# Shaping a minibinder for a nucleotidyltransferase family protein

The target is a nucleotidyltransferase family protein from Eubacteriales, possibly a single domain of it. Its site combines hydrophobic and charged helical residues with a short strand and an acidic loop.

Target sequence: MAQIYSINQLRDLVSPVAKQFGVKRVYVFGSYGRKEATAKSDLDLRIDAGNIRSLFELADFRLTLEERLAMPVDVVTSDIDDRRFLKTISSDEVLLYAEQ

Starting 94-residue minibinder: SRSLVGKLLAVLLLFVRMLLRRGYPSLFERGLKAFRSIRSLAEEGKSEAYVVGKIEEAFRELAKDVRENVDDPRERAQILSVINRGLRDVRENQ

A model of the two together, with the target as the first chain:
Amino acid sequence: MAQIYSINQLRDLVSPVAKQFGVKRVYVFGSYGRKEATAKSDLDLRIDAGNIRSLFELADFRLTLEERLAMPVDVVTSDIDDRRFLKTISSDEVLLYAEQ
Amino acid sequence: SRSLVGKLLAVLLLFVRMLLRRGYPSLFERGLKAFRSIRSLAEEGKSEAYVVGKIEEAFRELAKDVRENVDDPRERAQILSVINRGLRDVRENQ
Repeated sequence: MAQIYSINQLRDLVSPVAKQFGVKRVYVFGSYGRKEATAKSDLDLRIDAGNIRSLFELADFRLTLEERLAMPVDVVTSDIDDRRFLKTISSDEVLLYAEQ
Repeated sequence: SRSLVGKLLAVLLLFVRMLLRRGYPSLFERGLKAFRSIRSLAEEGKSEAYVVGKIEEAFRELAKDVRENVDDPRERAQILSVINRGLRDVRENQ
């Protein structure tokens, strides 16, 4: 059966990958941010990209997380998603990682 | 390290999902169908060059769909800018 991660589990699993890629911040939103996740839920993440400079690097970050978490991951940034959408999700966001 | 095909498919999926988030479910559905079809070709063992060509075609069709179906000029330009970055990456890696 697919696992439902707690926020603390997400922090532990996501932070090393975010550090590896030089990401500035990672937030979870969607069903996990709203505490409504089920075993069928994707993991929805918004990032402040930091050192991720290309679409290949962004895709690689997403795939790395999918491998580590064994679940589908979607990643959004201001580079590919508009301000209106990013504003809509801001009320649901929970911080997982911020660079020191 | 991941294969070129794998990376390009992952980029295509980023764009396809972005279309849904921007409120274009018809464009999302068409893009997702193309993504799944191309992934199947890669899984069948088609050549890298053939599959990369199909991915490039998918990006071009996505751009065409955006030009034809996104009425707001500013939003259309933003979406096309993102898609064209993906097309450039495909072309530079052929």

On the target, L55, F56, L58, A59 and L63 lie among D60, R62 and E67 in a helical stretch. D74 to V76 lie in the strand, followed by the loop D79 to D82 and helical R84 and F85. All structures and binding outcomes here are computed rather than measured. Every mutation is in the binder, and each trial is compared with the running best, initially the starting design.

## Trial 1

Which way does predicted affinity move with R17Q and R21E?

Sharply downward. In binder helix 1, R17 forms a salt bridge with target D42, and R21 with target D74 and D81. The variant cannot be placed reliably. Removing two positive charges and adding a negative one probably suits this acidic patch poorly.

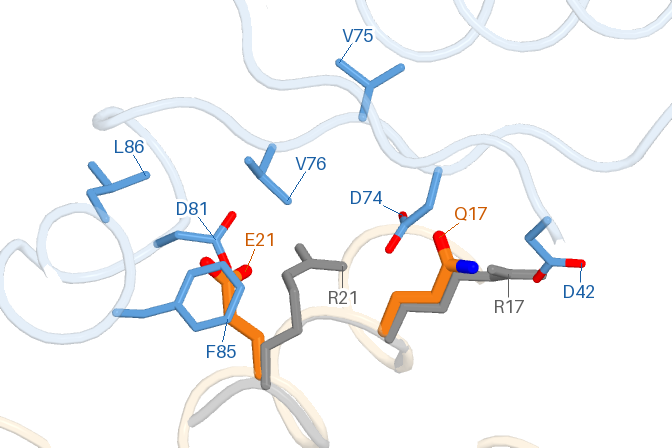
R17Q and R21E overlaid on the earlier pose near target D42, D74 and D81, with old side chains gray, new ones orange and target residues blue. Dashes in these pictures mark polar contacts in a single prediction; only those that persist from model to model count as bonds in the text.

## Trial 2

Are R2Y and N93G bad news for binding?

No, the prediction is neutral, and the running best stays. Binder loop residue 2 trades salt bridges with target D60 and E67 for hydrogen bonds to E67 and the backbone of L63 and T64, which may compensate. In binder helix 4, glycine gives up N93's contact with target F56.

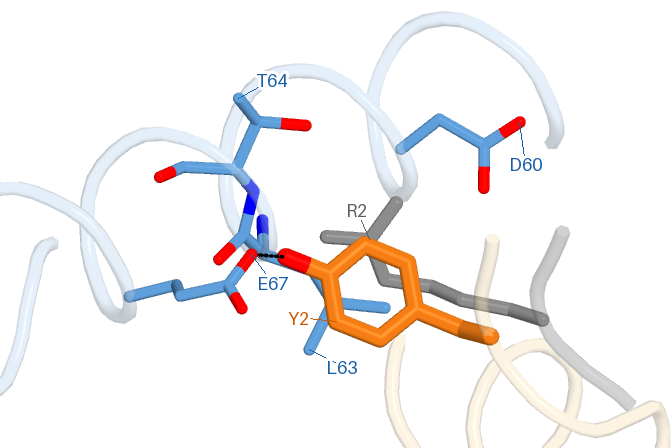
R2Y beside target D60, L63, T64 and E67.

## Trial 3

Where do L13Y and D89E belong: stronger binder, weaker binder or no change?

A much stronger predicted binder, so both carry forward. In binder helix 1, L13 only grazes target R62, while tyrosine lies against it. In helix 4, position 89 moves from target F56 to S54 and L55, hydrogen bonding to the L55 backbone. Greater reach plausibly helps at both positions, though neither mutation is tested alone.

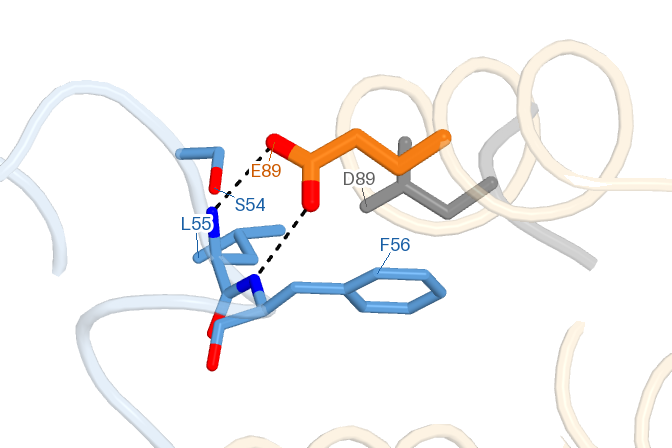
D89E beside target S54, L55 and F56.

## Trial 4

Is the variant with F15Y and G86M an upgrade or a downgrade?

A large predicted downgrade. Binder F15 rests against target L55, which G86 in binder helix 4 just brushes. No dependable pose emerges for the variant. An added hydroxyl, a much larger side chain, or both may crowd that leucine.

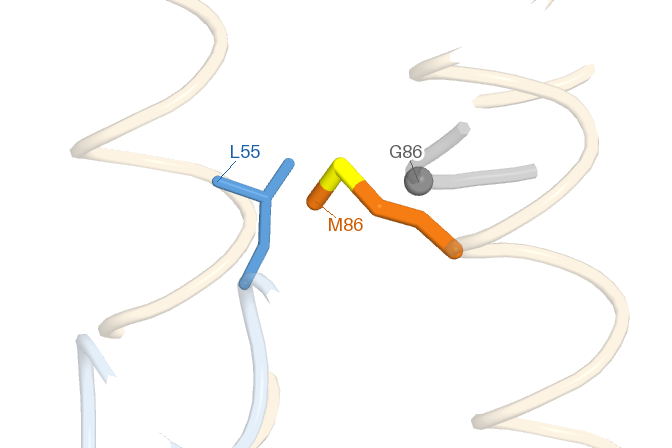
G86M beside target L55.

## Trial 5

Is it true that K7L and E75D make a poorer binder than the running best?

No, it is predicted to bind more strongly, and both are kept. In binder helix 1, L7 retains the lysine's contact with target F56 and also meets D60. In helix 4, E75 has no lasting partner, whereas D75 forms a salt bridge with target R84, despite the like charge of target D82 nearby. Better hydrophobic packing or the new charge pair could explain the gain.

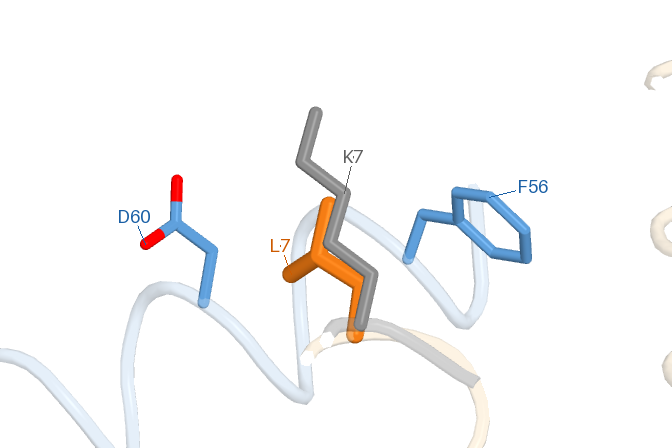
K7L beside target F56 and D60.

## Trial 6

In which direction do A10G and R22F move the modelled affinity?

Upward, giving a new running best. In binder helix 1, G10 loses alanine's contact with target L63 and only skims A59 and R62. Binder F22 stays against target D81 and D82 but lacks arginine's hydrogen bond to the I80 backbone, and binder M18 loosens from I80 too. These changes are mostly losses and do not explain the improvement.

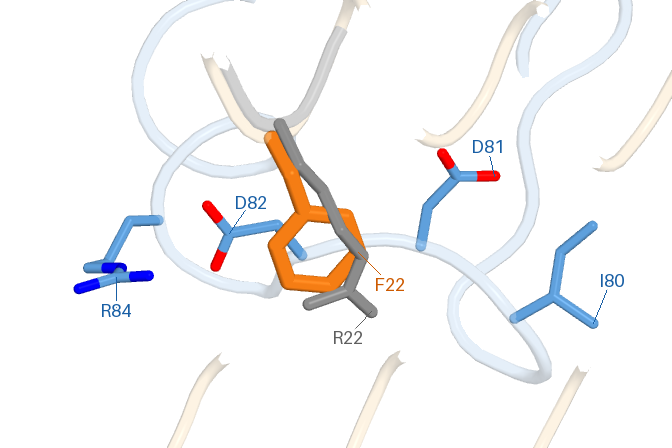
R22F beside target I80, D81, D82 and R84.

## Trial 7

Do M18I and R85D spell trouble for binding?

No, predicted binding is about the same, and neither is kept. Binder I18 sits more firmly against target I80 than the methionine does. In binder helix 4, D85 largely gives up arginine's contact with target L55, while binder V82 gains one there. The gains and the loss may cancel.

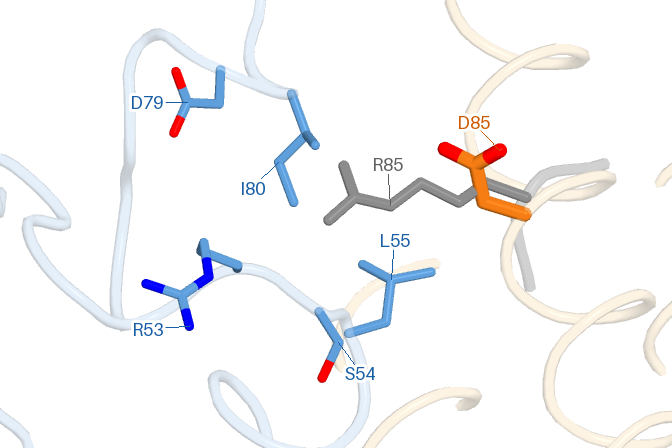
R85D near target S54, L55 and I80.

## Trial 8

Stronger, weaker or unchanged: which describes the design with R21H and F22A?

Essentially unchanged in the prediction, so the running best stands. Binder H21 replaces the salt bridges to target D74 and D81 with hydrogen bonds and still meets target F85. Binder A22 hardly reaches the target, and binder R17 loses its packing against target D74. Keeping both aspartates engaged may be what makes histidine acceptable.

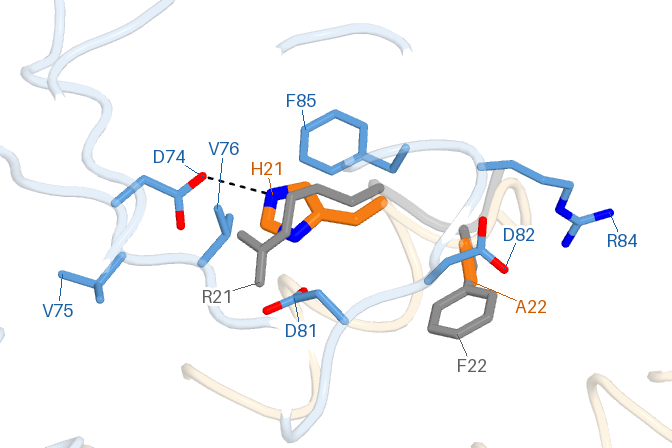
R21H and F22A near target D74, D81, D82 and F85.

## Trial 9

Do Y13T and R21Y amount to an upgrade or a downgrade?

A steep downgrade in predicted binding. The mutations remove the binder's ring against target R62 and its charge between target D74 and D81, and the variant has no trustworthy pose. Threonine may be too short, or tyrosine ill suited to the acidic pair.

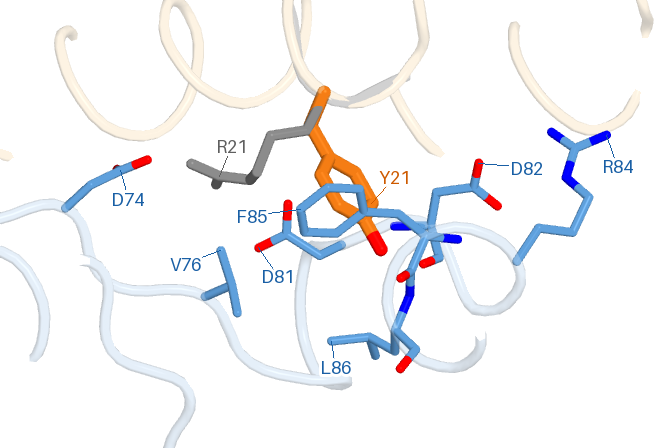
R21Y overlaid on the earlier pose near target D74, V76, D81 and F85.

## Trial 10

Would a colleague be justified in expecting poorer binding from L7I and R21Q?

Yes, predicted binding is far poorer. Binder I7 keeps leucine's contacts with target F56 and D60. Binder Q21, however, loses target D74, D81 and F85 and only brushes V76. That contrast points to position 21 as the likelier cause.

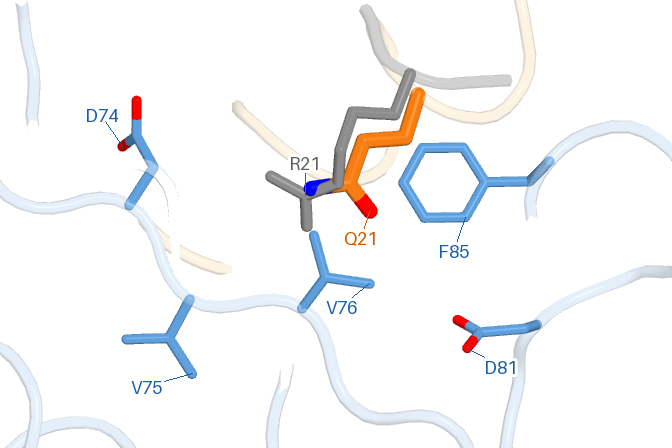
R21Q near target D74, V76, D81 and F85.

## Trial 11

Where does the computed affinity go with Y13W and R21N?

Far downward. Binder W13 does not keep tyrosine's hold on target R62, and N21 loses the salt bridges to target D74 and D81. Neither finds a stable partner, and the binder shifts position. Asparagine is probably too short to span the aspartates, though tryptophan's bulk may also contribute.

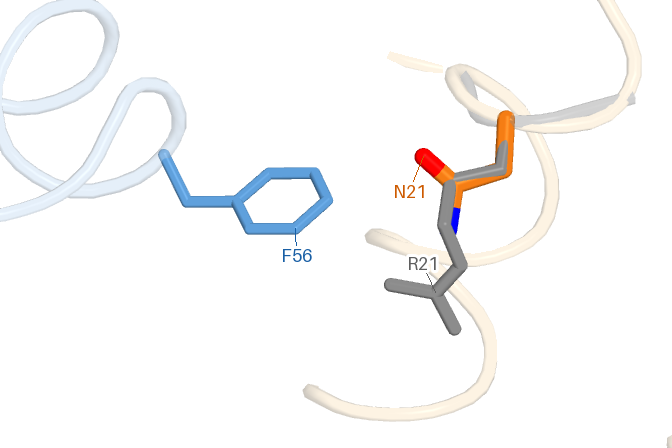
R21N with the old binder overlaid on the new pose and target F56 drawn.

## Trial 12

Are L8R and V82A bad news at the interface?

Yes, predicted binding suffers greatly. In binder helix 1, L8 lies against target F56, but arginine makes no lasting contact. In helix 4, shortening V82 gives up target I80 for faint contact with L55 and L58. Binder L4 and E89 also lose target F56, suggesting that the cluster around this ring comes loose.

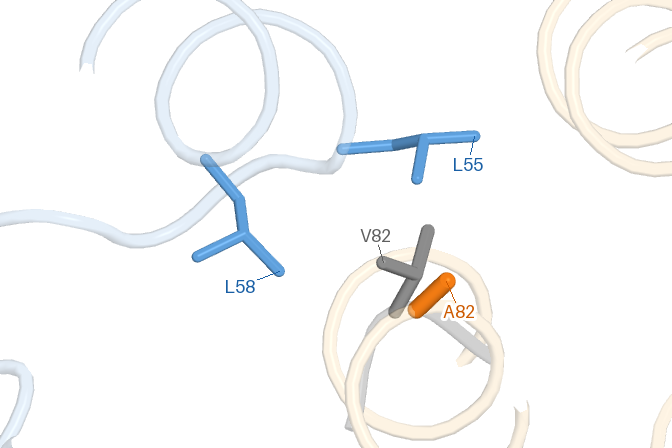
V82A near target L55 and L58, with the old binder overlaid on the new pose.

## Trial 13

Which bin fits L7A with F15V: stronger, weaker or no change?

Much weaker, by prediction. Binder L7 covers target F56 and D60, and binder F15 covers target L55. The variant's placement is uncertain. Both replacements are hydrophobic but smaller, so lost volume around target L55 and F56 is a plausible cause.

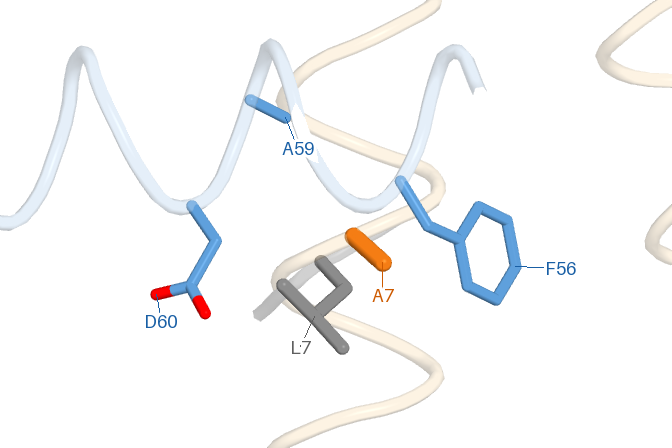
L7A overlaid on the earlier pose near target F56, A59 and D60.

## Trial 14

For binding, is R2I with V11A a step up or a step down?

A long step down in the model, with no reliable pose. Isoleucine cannot reproduce binder R2's salt bridges to target D60 and E67 or its hydrogen bond to T64. In binder helix 1, alanine probably leaves a gap where V11 meets target L55 and F56. Either loss could be responsible.

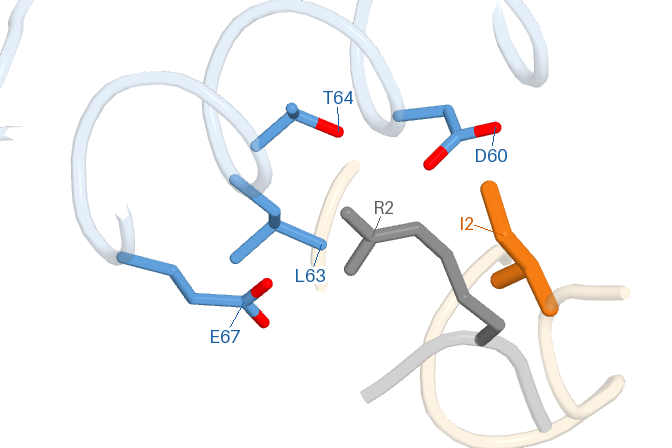
R2I overlaid on the earlier pose near target D60, T64 and E67.

## Trial 15

Is it fair to suspect that L7F and V11T weaken binding?

Yes, it is predicted to be far weaker. Binder L7 and V11 both touch target F56, and V11 also touches target L55. The variant settles into no clear pose. Phenylalanine may be too bulky, while threonine, though shaped like valine, brings a hydroxyl to a hydrophobic contact.

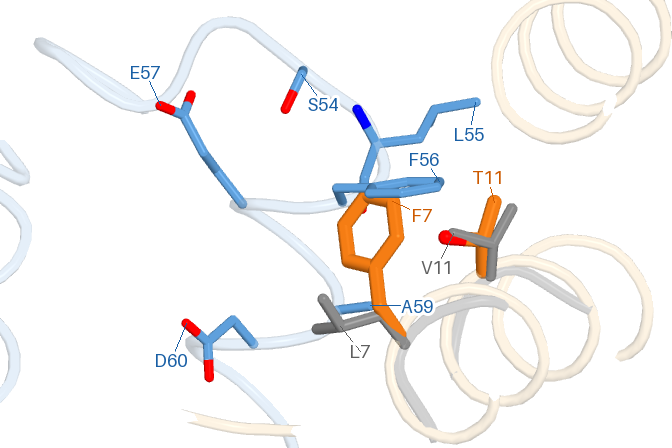
L7F and V11T overlaid on the earlier pose near target L55, F56 and D60.

## Trial 16

Which way does the expected affinity move with R2H and L7K?

It stays about level, and neither is kept. Binder H2 replaces salt bridges with hydrogen bonds to target D60 and E67 and lies against L63 and T64. Binder K7 keeps target F56 but loses D60, while binder V82 gains target L55. Lysine's long carbon chain may partly stand in for leucine, though histidine could be masking a cost.

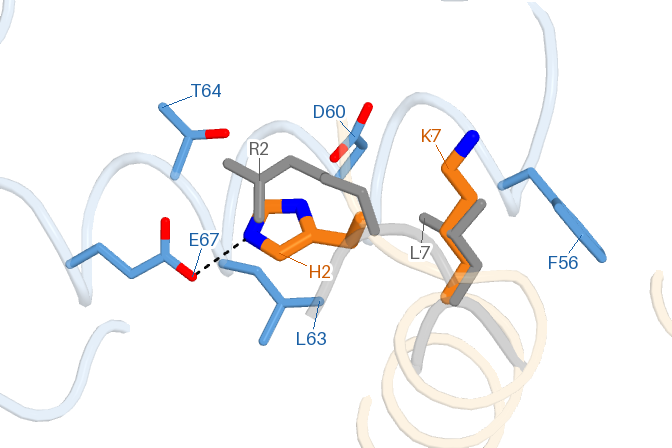
R2H and L7K near target F56, D60, L63, T64 and E67.

## Which design comes out best?

The design from trial 6, carrying K7L, A10G, L13Y, R22F, E75D and D89E. It is predicted to bind far better than the start, and its interface is modelled with confidence.

Final sequence: SRSLVGLLLGVLYLFVRMLLRFGYPSLFERGLKAFRSIRSLAEEGKSEAYVVGKIEEAFRELAKDVRENVDDPRDRAQILSVINRGLREVRENQ

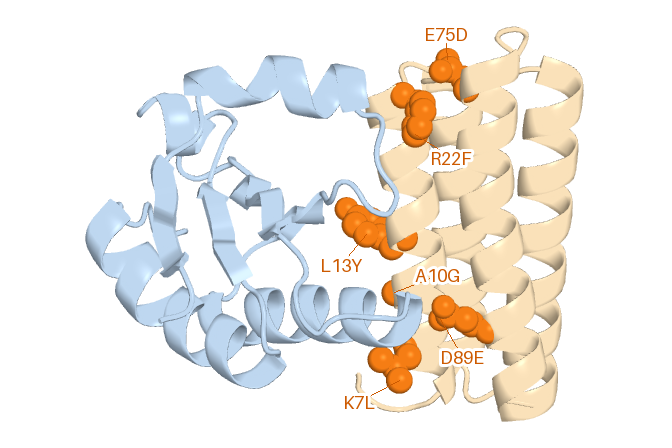
The whole final complex, with the target pale blue, the binder pale orange and side chains that differ from the start as orange spheres.

## What does this target want from a binder?

The predictions favor close hydrophobic cover for target L55 and F56, supplied by binder L4, L7, L8, V11 and F15, with binder L14 against target L58 and A59. From binder helix 4, R85 and N93 add to that cover, E89 hydrogen bonds to the backbone of target L55 and F56, and V82 meets target I80.

They also favor polar partners for the acidic patches. Binder position 21 does best engaging both target D74 and D81, as arginine and histidine do, with binder R17 alongside. At binder position 2, arginine, tyrosine and histidine all reach target E67. The improved designs also place binder Y13 against target R62, binder D75 by target R84, and binder F22 against the acidic loop.

Because the mutations come in pairs, individual effects remain inferences. Still, the predictions argue against shrinking or crowding the hydrophobic cluster, adding polarity at binder positions 8, 11 or 15, and placing glutamate, glutamine, asparagine or tyrosine at binder position 21.